Engineer: What surface of the target, the addiction module toxin RelE, does this nanobody cover?

Analyst: A stretch of helices and the strand beside them, where hydrophobic side chains lie among charged ones. All structures and outcomes here are computed predictions, not experimental measurements.

Engineer: The target sequence is: MELESTPVFDKDVKRLDRSERKLLQELLEKIQQQPEAGKPMEHHANVFSKRTEHRRVVYQVKQQEGKILLLLYKNRDEAYEELRKMKL

The starting nanobody is: EVQLAESGGGLVEPGGSLRLSCAASGRMFALLSMGWGRQAPGKQRELVATISFDGDTNYVDSVKGRFTISRDNAKNTVYLQMNSLKPEDTAVYYCNAKSKWLGPAGSDSWGQGTQVTVSS

Predicted structure:
Amino acid sequence: MELESTPVFDKDVKRLDRSERKLLQELLEKIQQQPEAGKPMEHHANVFSKRTEHRRVVYQVKQQEGKILLLLYKNRDEAYEELRKMKL
Amino acid sequence: EVQLAESGGGLVEPGGSLRLSCAASGRMFALLSMGWGRQAPGKQRELVATISFDGDTNYVDSVKGRFTISRDNAKNTVYLQMNSLKPEDTAVYYCNAKSKWLGPAGSDSWGQGTQVTVSS
């Protein structure tokens, strides 16, 4: 499945340091290989999360389009707050 | 996908310097590996400098010590500083982006190129 991103995700990853960018790349590889192996997000169908030590990628699986939309990369509290604001 | 636009090419004398710029538009720039390739007349395009997403650089021997690749993730821009230019550096220079996740099976993206001519 092809990965896409939102402007929020792009902003979240822009200033990551070198080591965190490497960890994120490894996480995105796992998401692409097994999209539905992530933690399902409550109240949002087809939305999952997968974490590094301090942050998580929240993503939406668009099965009919063959796409995964990367929504955000934030810590737990910020991720839940930001997800509440999104109209999915 | 990623759109790449090169600038900064031109005519320069041997021993001179040029700085190429590549503006990238698109997503996840900070996670892309970037590079510069060149193609001289009658030859295949070759990568001459690369910079990984984490900042590691690599150069072919023919440009090592003379060319410097750098990136500015805040501006979605990659640079190639070319010093001590030689006639054999004459080529069209192309910006390159590589990702495991953009397009089919980790395909490369290339710009349209900028001409560099080193001549006395």

Numbering runs sequentially along each chain, not by an antibody scheme. Each mutant is compared with the parent, the best design so far. What does Leu31Tyr in the binder's CDR1 do?

Analyst: It scores below the parent. Leu31 rests against the target's Arg21 and Leu24, and its backbone hydrogen-bonds to Gln25. The mutant has no reliable pose, perhaps because a rigid ring fits poorly there.

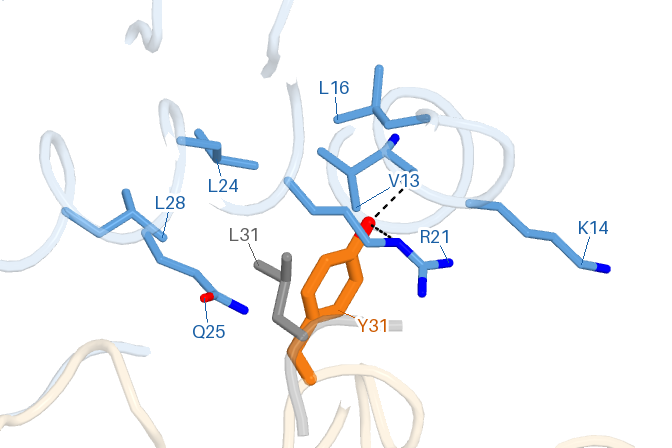
Leu31Tyr near target Arg21, Leu24 and Gln25, with the old side chain gray, the new one orange and target residues blue. Each close-up shows one of several predicted models, with close polar atoms joined by dashes; some don't hold up in repeat predictions, and the text doesn't count them.

Engineer: What about Met28Leu with Leu31Ser, both in CDR1?

Analyst: That also falls below the parent, with no dependable pose. Met28 normally lies against the target's Ser5 and Phe9. Serine offers little to replace the packing of Leu31, though the two edits aren't separated here.

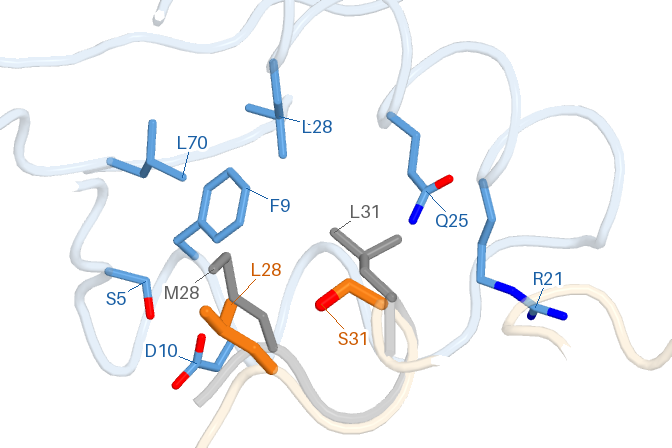
Met28Leu and Leu31Ser, laid onto the parent's pose, near target Ser5, Phe9 and Arg21.

Engineer: And Met28Leu with Trp101Phe and Asp108Asn in CDR3?

Analyst: The mutant scores about level, so the parent stays. Leu28 keeps methionine's contacts. Phe101 covers the target's Leu3, Gln25 and Leu28 as tryptophan does, adding Glu29 and a backbone hydrogen bond with Leu3. Position 108 has no steady contact, and Leu31 loses its hold on Arg21 and Gln25.

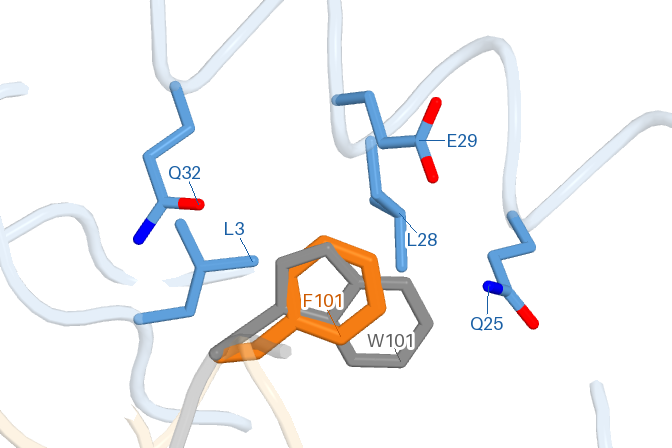
Trp101Phe among target Leu3, Gln25, Leu28 and Glu29.

Engineer: In CDR2, how do Gly55Ile and Asp56Ser fare?

Analyst: They make no real difference, and neither is kept. Ile55 finds no lasting partner, while Ser56 replaces a salt bridge to the target's Arg18 with a hydrogen bond. That bridge seems dispensable.

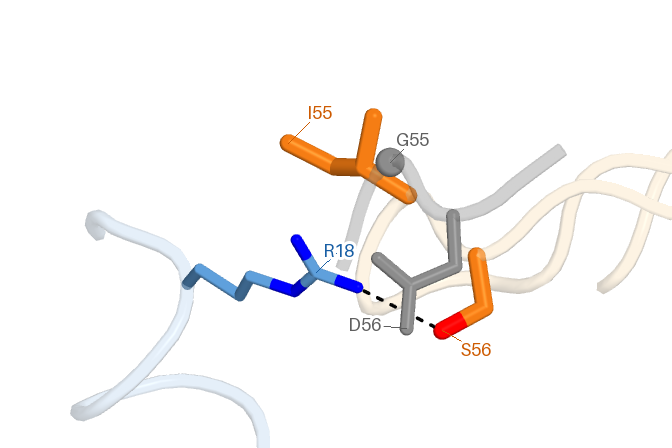
Gly55Ile and Asp56Ser beside target Arg18.

Engineer: What happens with Arg27Gln in CDR1 and Lys100Tyr in CDR3?

Analyst: The pair scores below the parent. Arg27 contacts the target's Ser5 and Asp10, and Lys100 forms a salt bridge with Glu29. The mutant's pose is uncertain, possibly because both edits remove positive charge near acidic residues.

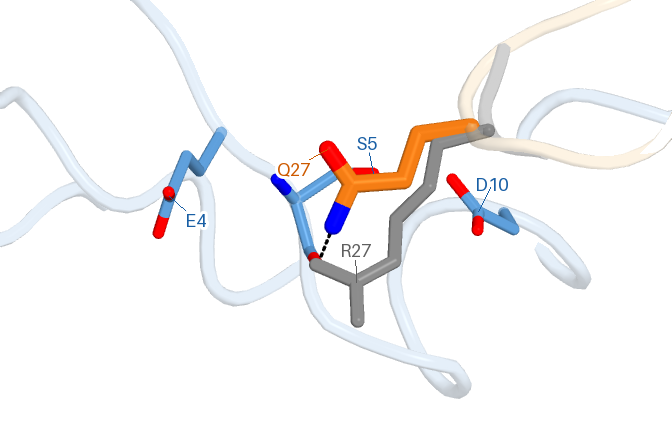
Arg27Gln near target Glu4, Ser5 and Asp10.

Engineer: Suppose Arg27Gln comes with Gly55Glu instead.

Analyst: This one scores above the parent and replaces it. Gln27 preserves the hydrogen bond to the target's Ser5 backbone and leans on Glu4. Glu55 forms a salt bridge with Arg21, which glycine cannot do, and Trp101 gains a backbone bond with Leu3. Since glutamine is tolerated here, Lys100Tyr looks the likelier problem in the previous mutant.

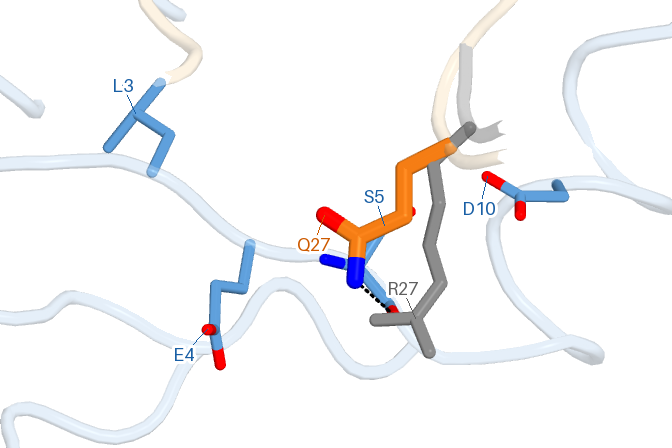
Arg27Gln beside target Leu3, Glu4, Ser5 and Asp10.

Engineer: What does Phe53Gln do in CDR2?

Analyst: It lands below the parent. Phe53 lies across the target's Arg21, Lys22 and Gln25. Glutamine keeps the backbone bond to Arg21 and hydrogen-bonds to Gln25, but packs only against Gln25. Nonpolar contact with the stems of these long side chains seems worth more than the added bond.

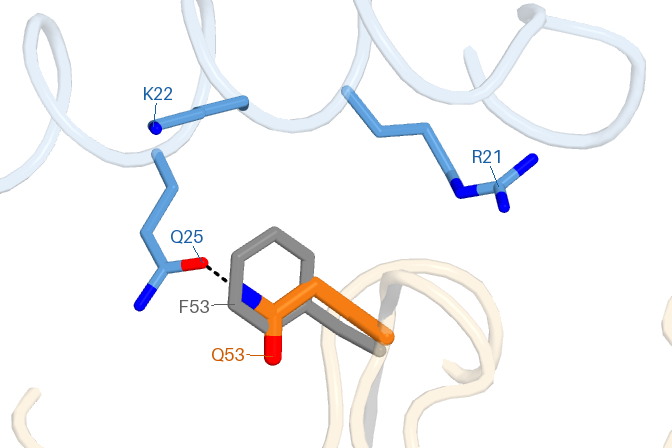
Phe53Gln against target Arg21, Lys22 and Gln25.

Engineer: Back in CDR1, what about Gln27Tyr with Met28His?

Analyst: They score far below the parent. The original pair holds the target's Glu4, Ser5, Phe9 and Asp10, whereas the mutant has no trustworthy pose. Two rings may fit badly where flexible chains sit.

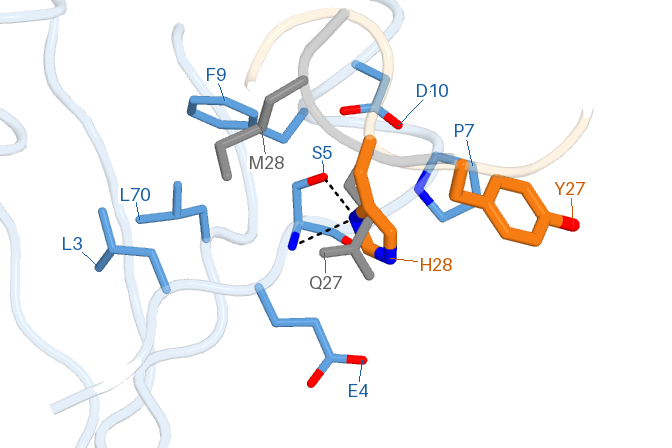
Gln27Tyr and Met28His near target Glu4, Ser5, Phe9 and Asp10.

Engineer: And Leu31Met together with Leu102Tyr in CDR3?

Analyst: The mutant comes out above the parent, and both edits carry forward. Met31 retains contact with the target's Arg21 and Leu24 and adds Gln25, while position 102 only grazes Glu2 and Leu3 either way. Met28 shifts from Phe9 to Leu70. Methionine's flexible reach is a plausible cause, but it isn't isolated.

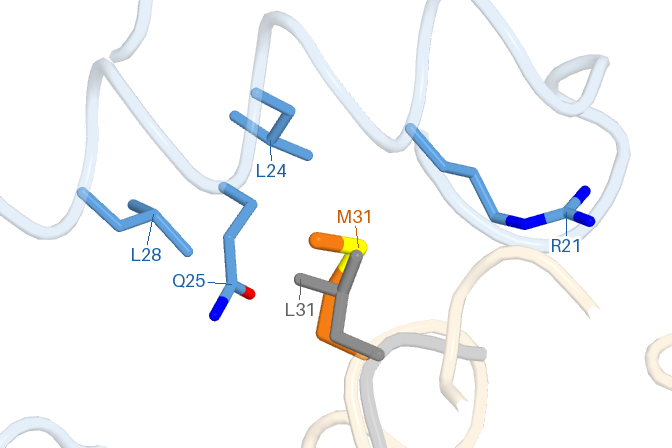
Leu31Met among target Arg21, Leu24, Gln25 and Leu28.

Engineer: How do Asp56Gln, Trp101Phe and Tyr102Arg compare?

Analyst: Together they score above the parent and become the new one. Phe101 matches tryptophan's contacts, position 56 now has no steady partner before or after, and Arg102 remains peripheral. Met28 moves from the target's Leu70 onto Leu3 and Phe9, and Lys100 packs against Glu29. The edited residues' own contacts don't explain the gain.

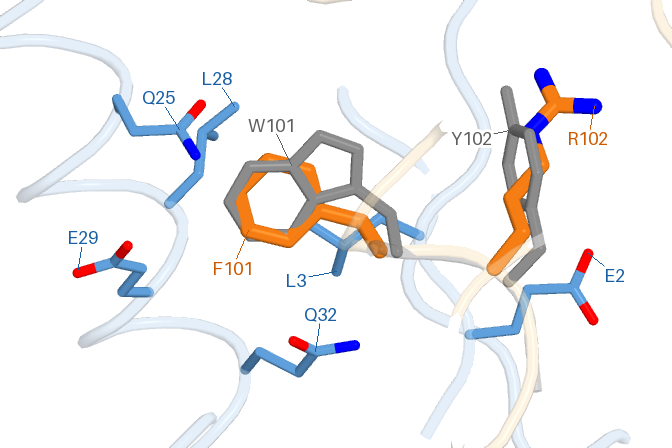
Trp101Phe and Tyr102Arg near target Glu2, Leu3, Leu28 and Glu29.

Engineer: What comes of Gly26Leu in CDR1 with Phe53Val?

Analyst: That scores above the parent, so both stay. Leu26 makes no stable contact. Val53 gives up the target's Lys22 but keeps Arg21 and Gln25. Met31 now reaches Leu28 and Asp54 packs against Arg18, although Gln27 loses some packing. The smaller nonpolar side chain may let its neighbors settle closer.

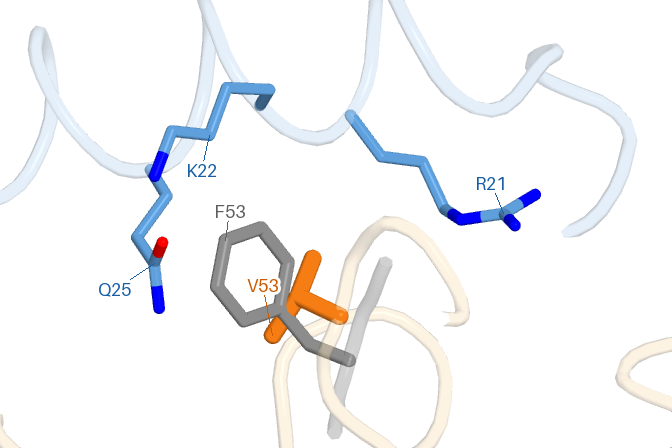
Phe53Val beside target Arg21, Lys22 and Gln25.

Engineer: Staying in CDR2, what about Val53Ile and Glu55Arg?

Analyst: The result is below the parent. Ile53 regains the target's Lys22, but Arg55 puts a positive charge next to Arg21, where glutamate has a salt bridge. Repulsion is the likelier cause, though both edits arrive together.

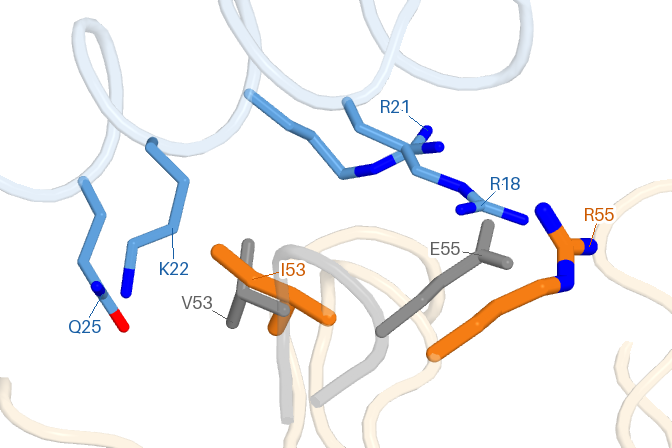
Val53Ile and Glu55Arg facing target Arg18, Arg21 and Lys22.

Engineer: And Met28Arg with Phe101Ile?

Analyst: These score far below the parent. Arg28 gains a salt bridge with the target's Asp10 but abandons Leu3 and Phe9. Ile101 sits on Glu4, Ser5 and Leu70, without phenylalanine's contacts to Leu3, Leu28, Glu29 and Gln32. One new charge pair apparently cannot repay that lost packing.

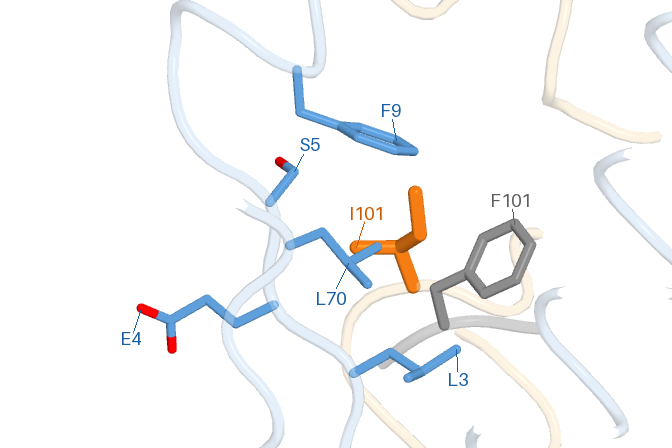
Phe101Ile near target Glu4, Ser5 and Leu70, with the old binder laid onto the new pose.

Engineer: What do Gln27Pro, Val53Ala and Arg102Thr do across the three loops?

Analyst: They drop the mutant far below the parent. Pro27 loses the hydrogen bond to the target's Ser5, and Ala53 keeps its backbone bond to Arg21 but no longer packs on Arg21 or Gln25. Thr102 picks up Glu2. Either loss could matter.

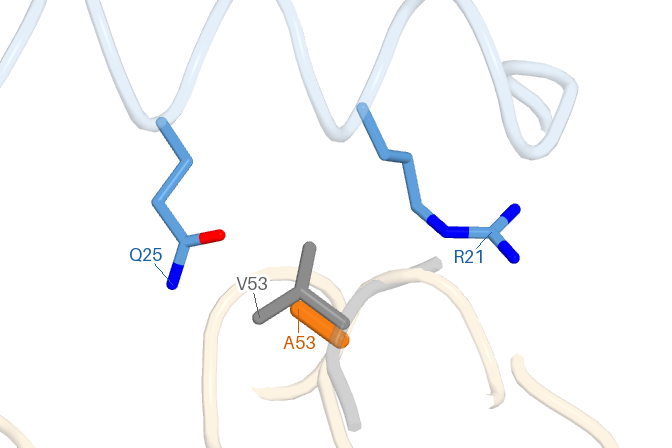
Val53Ala beside target Arg21 and Gln25.

Engineer: How about Gln27Phe with Phe101Leu?

Analyst: That pair scores below the parent. Phe27 trades the hydrogen bond to the target's Ser5 for packing on Glu4 and Ser5. Leu101 retains phenylalanine's packing partners but loses the backbone bond with Leu3. Both lost bonds are to the target's strand, which suggests that its backbone matters.

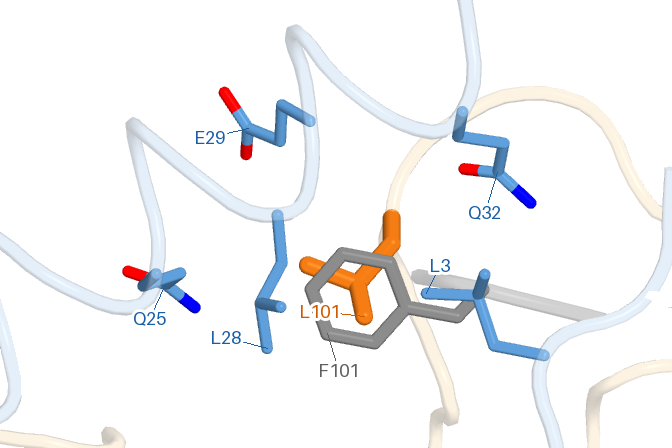
Phe101Leu among target Leu3, Leu28, Glu29 and Gln32.

Engineer: What is the outcome for Ala30Tyr in CDR1 and Asp54Gln in CDR2?

Analyst: Far below the parent. Ala30 touches the target's Val13. Tyrosine adds a hydrogen bond to Asp10, but Met28 loses both Asp10 and Phe9, which suggests crowding. Gln54 keeps Lys22 and bonds to Gln25, yet leaves Arg18 and removes a negative charge from a basic patch.

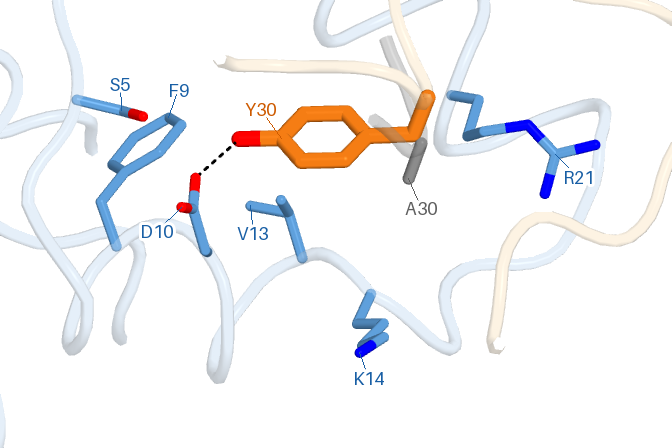
Ala30Tyr near target Phe9, Asp10 and Val13.

Engineer: And Ala30Leu with Met31Leu?

Analyst: This mutant also scores far below the parent. Leu30 extends from the target's Val13 to Lys14 and Arg21. Leu31 keeps Leu24 and gains Phe9, but loses methionine's contacts with Arg21, Gln25 and Leu28. Extra bulk at position 30 may push its neighbor out of place.

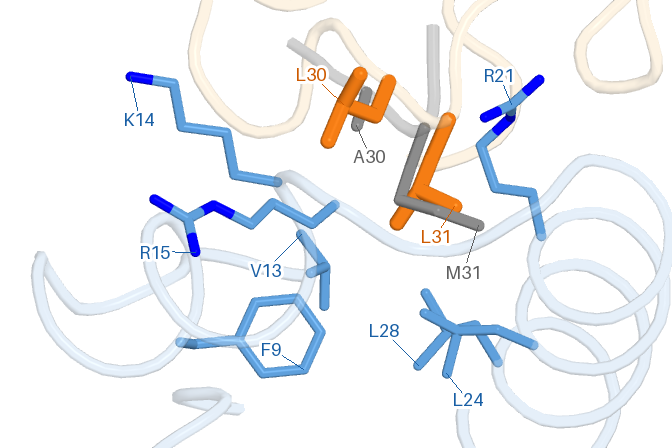
Ala30Leu and Met31Leu among target Phe9, Val13, Arg21 and Leu24.

Engineer: What does Gly103Asn do in CDR3?

Analyst: It scores above the parent and is carried forward. Both residues merely brush the target's Glu2, so direct contact doesn't explain it. Met28 gains Glu4 and a backbone bond to Ser5 while losing Phe9, and Met31 gains Val13. An indirect effect on loop shape is possible.

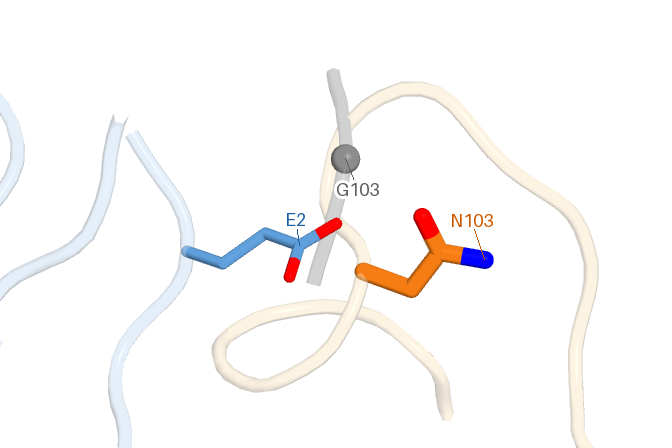
Gly103Asn beside target Glu2.

Engineer: And Met31Tyr in CDR1?

Analyst: It scores far below the parent. Tyrosine keeps the target's Val13, Arg21, Leu24 and Gln25 and hydrogen-bonds to the Arg21 backbone, but loses Leu28. Ala30 also leaves Val13, and Met28 loses Glu4 and its bond to Ser5. The ring appears to disturb the loop around it.

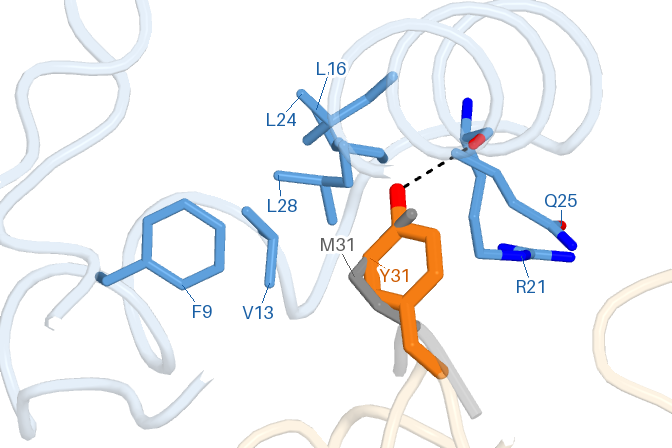
Met31Tyr among target Val13, Arg21, Leu24 and Leu28.

Engineer: Which design is best overall?

Analyst: The Gly103Asn mutant, which scores far above the start and has a confidently predicted interface. It carries Gly26Leu, Arg27Gln, Leu31Met, Phe53Val, Gly55Glu, Asp56Gln, Trp101Phe, Leu102Arg and Gly103Asn.

Its sequence is: EVQLAESGGGLVEPGGSLRLSCAASLQMFAMLSMGWGRQAPGKQRELVATISVDEQTNYVDSVKGRFTISRDNAKNTVYLQMNSLKPEDTAVYYCNAKSKFRNPAGSDSWGQGTQVTVSS

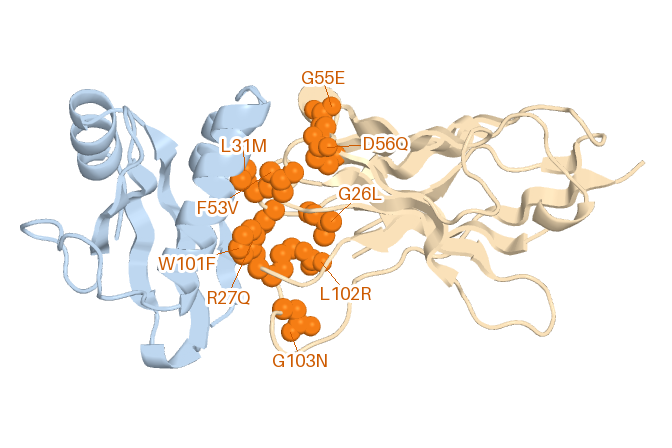
The final complex, with the target pale blue, the binder pale orange and side chains that differ from the start as orange spheres.

Engineer: So what does this target want from a binder?

Analyst: The predictions favor nonpolar packing flanked by matched charges. In CDR1, that means flexible Met31 against the target's Val13, Leu24 and Leu28, small Ala30 beside it, and Gln27 and Met28 hydrogen-bonding along the strand at Ser5. In CDR2, they favor nonpolar Val53 on Arg21 and Gln25, with acidic Asp54 and Glu55 facing Arg18, Arg21 and Lys22. In CDR3, they favor an aromatic residue at 101 over Leu3 and Leu28, and Lys100 paired with Glu29. Asn103 helps for reasons that remain unclear.

They disfavor tyrosine at binder position 31 and glutamine at 53. Less certainly, because those edits come in combination, they argue against bulk at 30, positive charge at 28 or 55, and losing the ring at 101. A new hydrogen bond or salt bridge is no assurance of better predicted binding when it costs existing packing.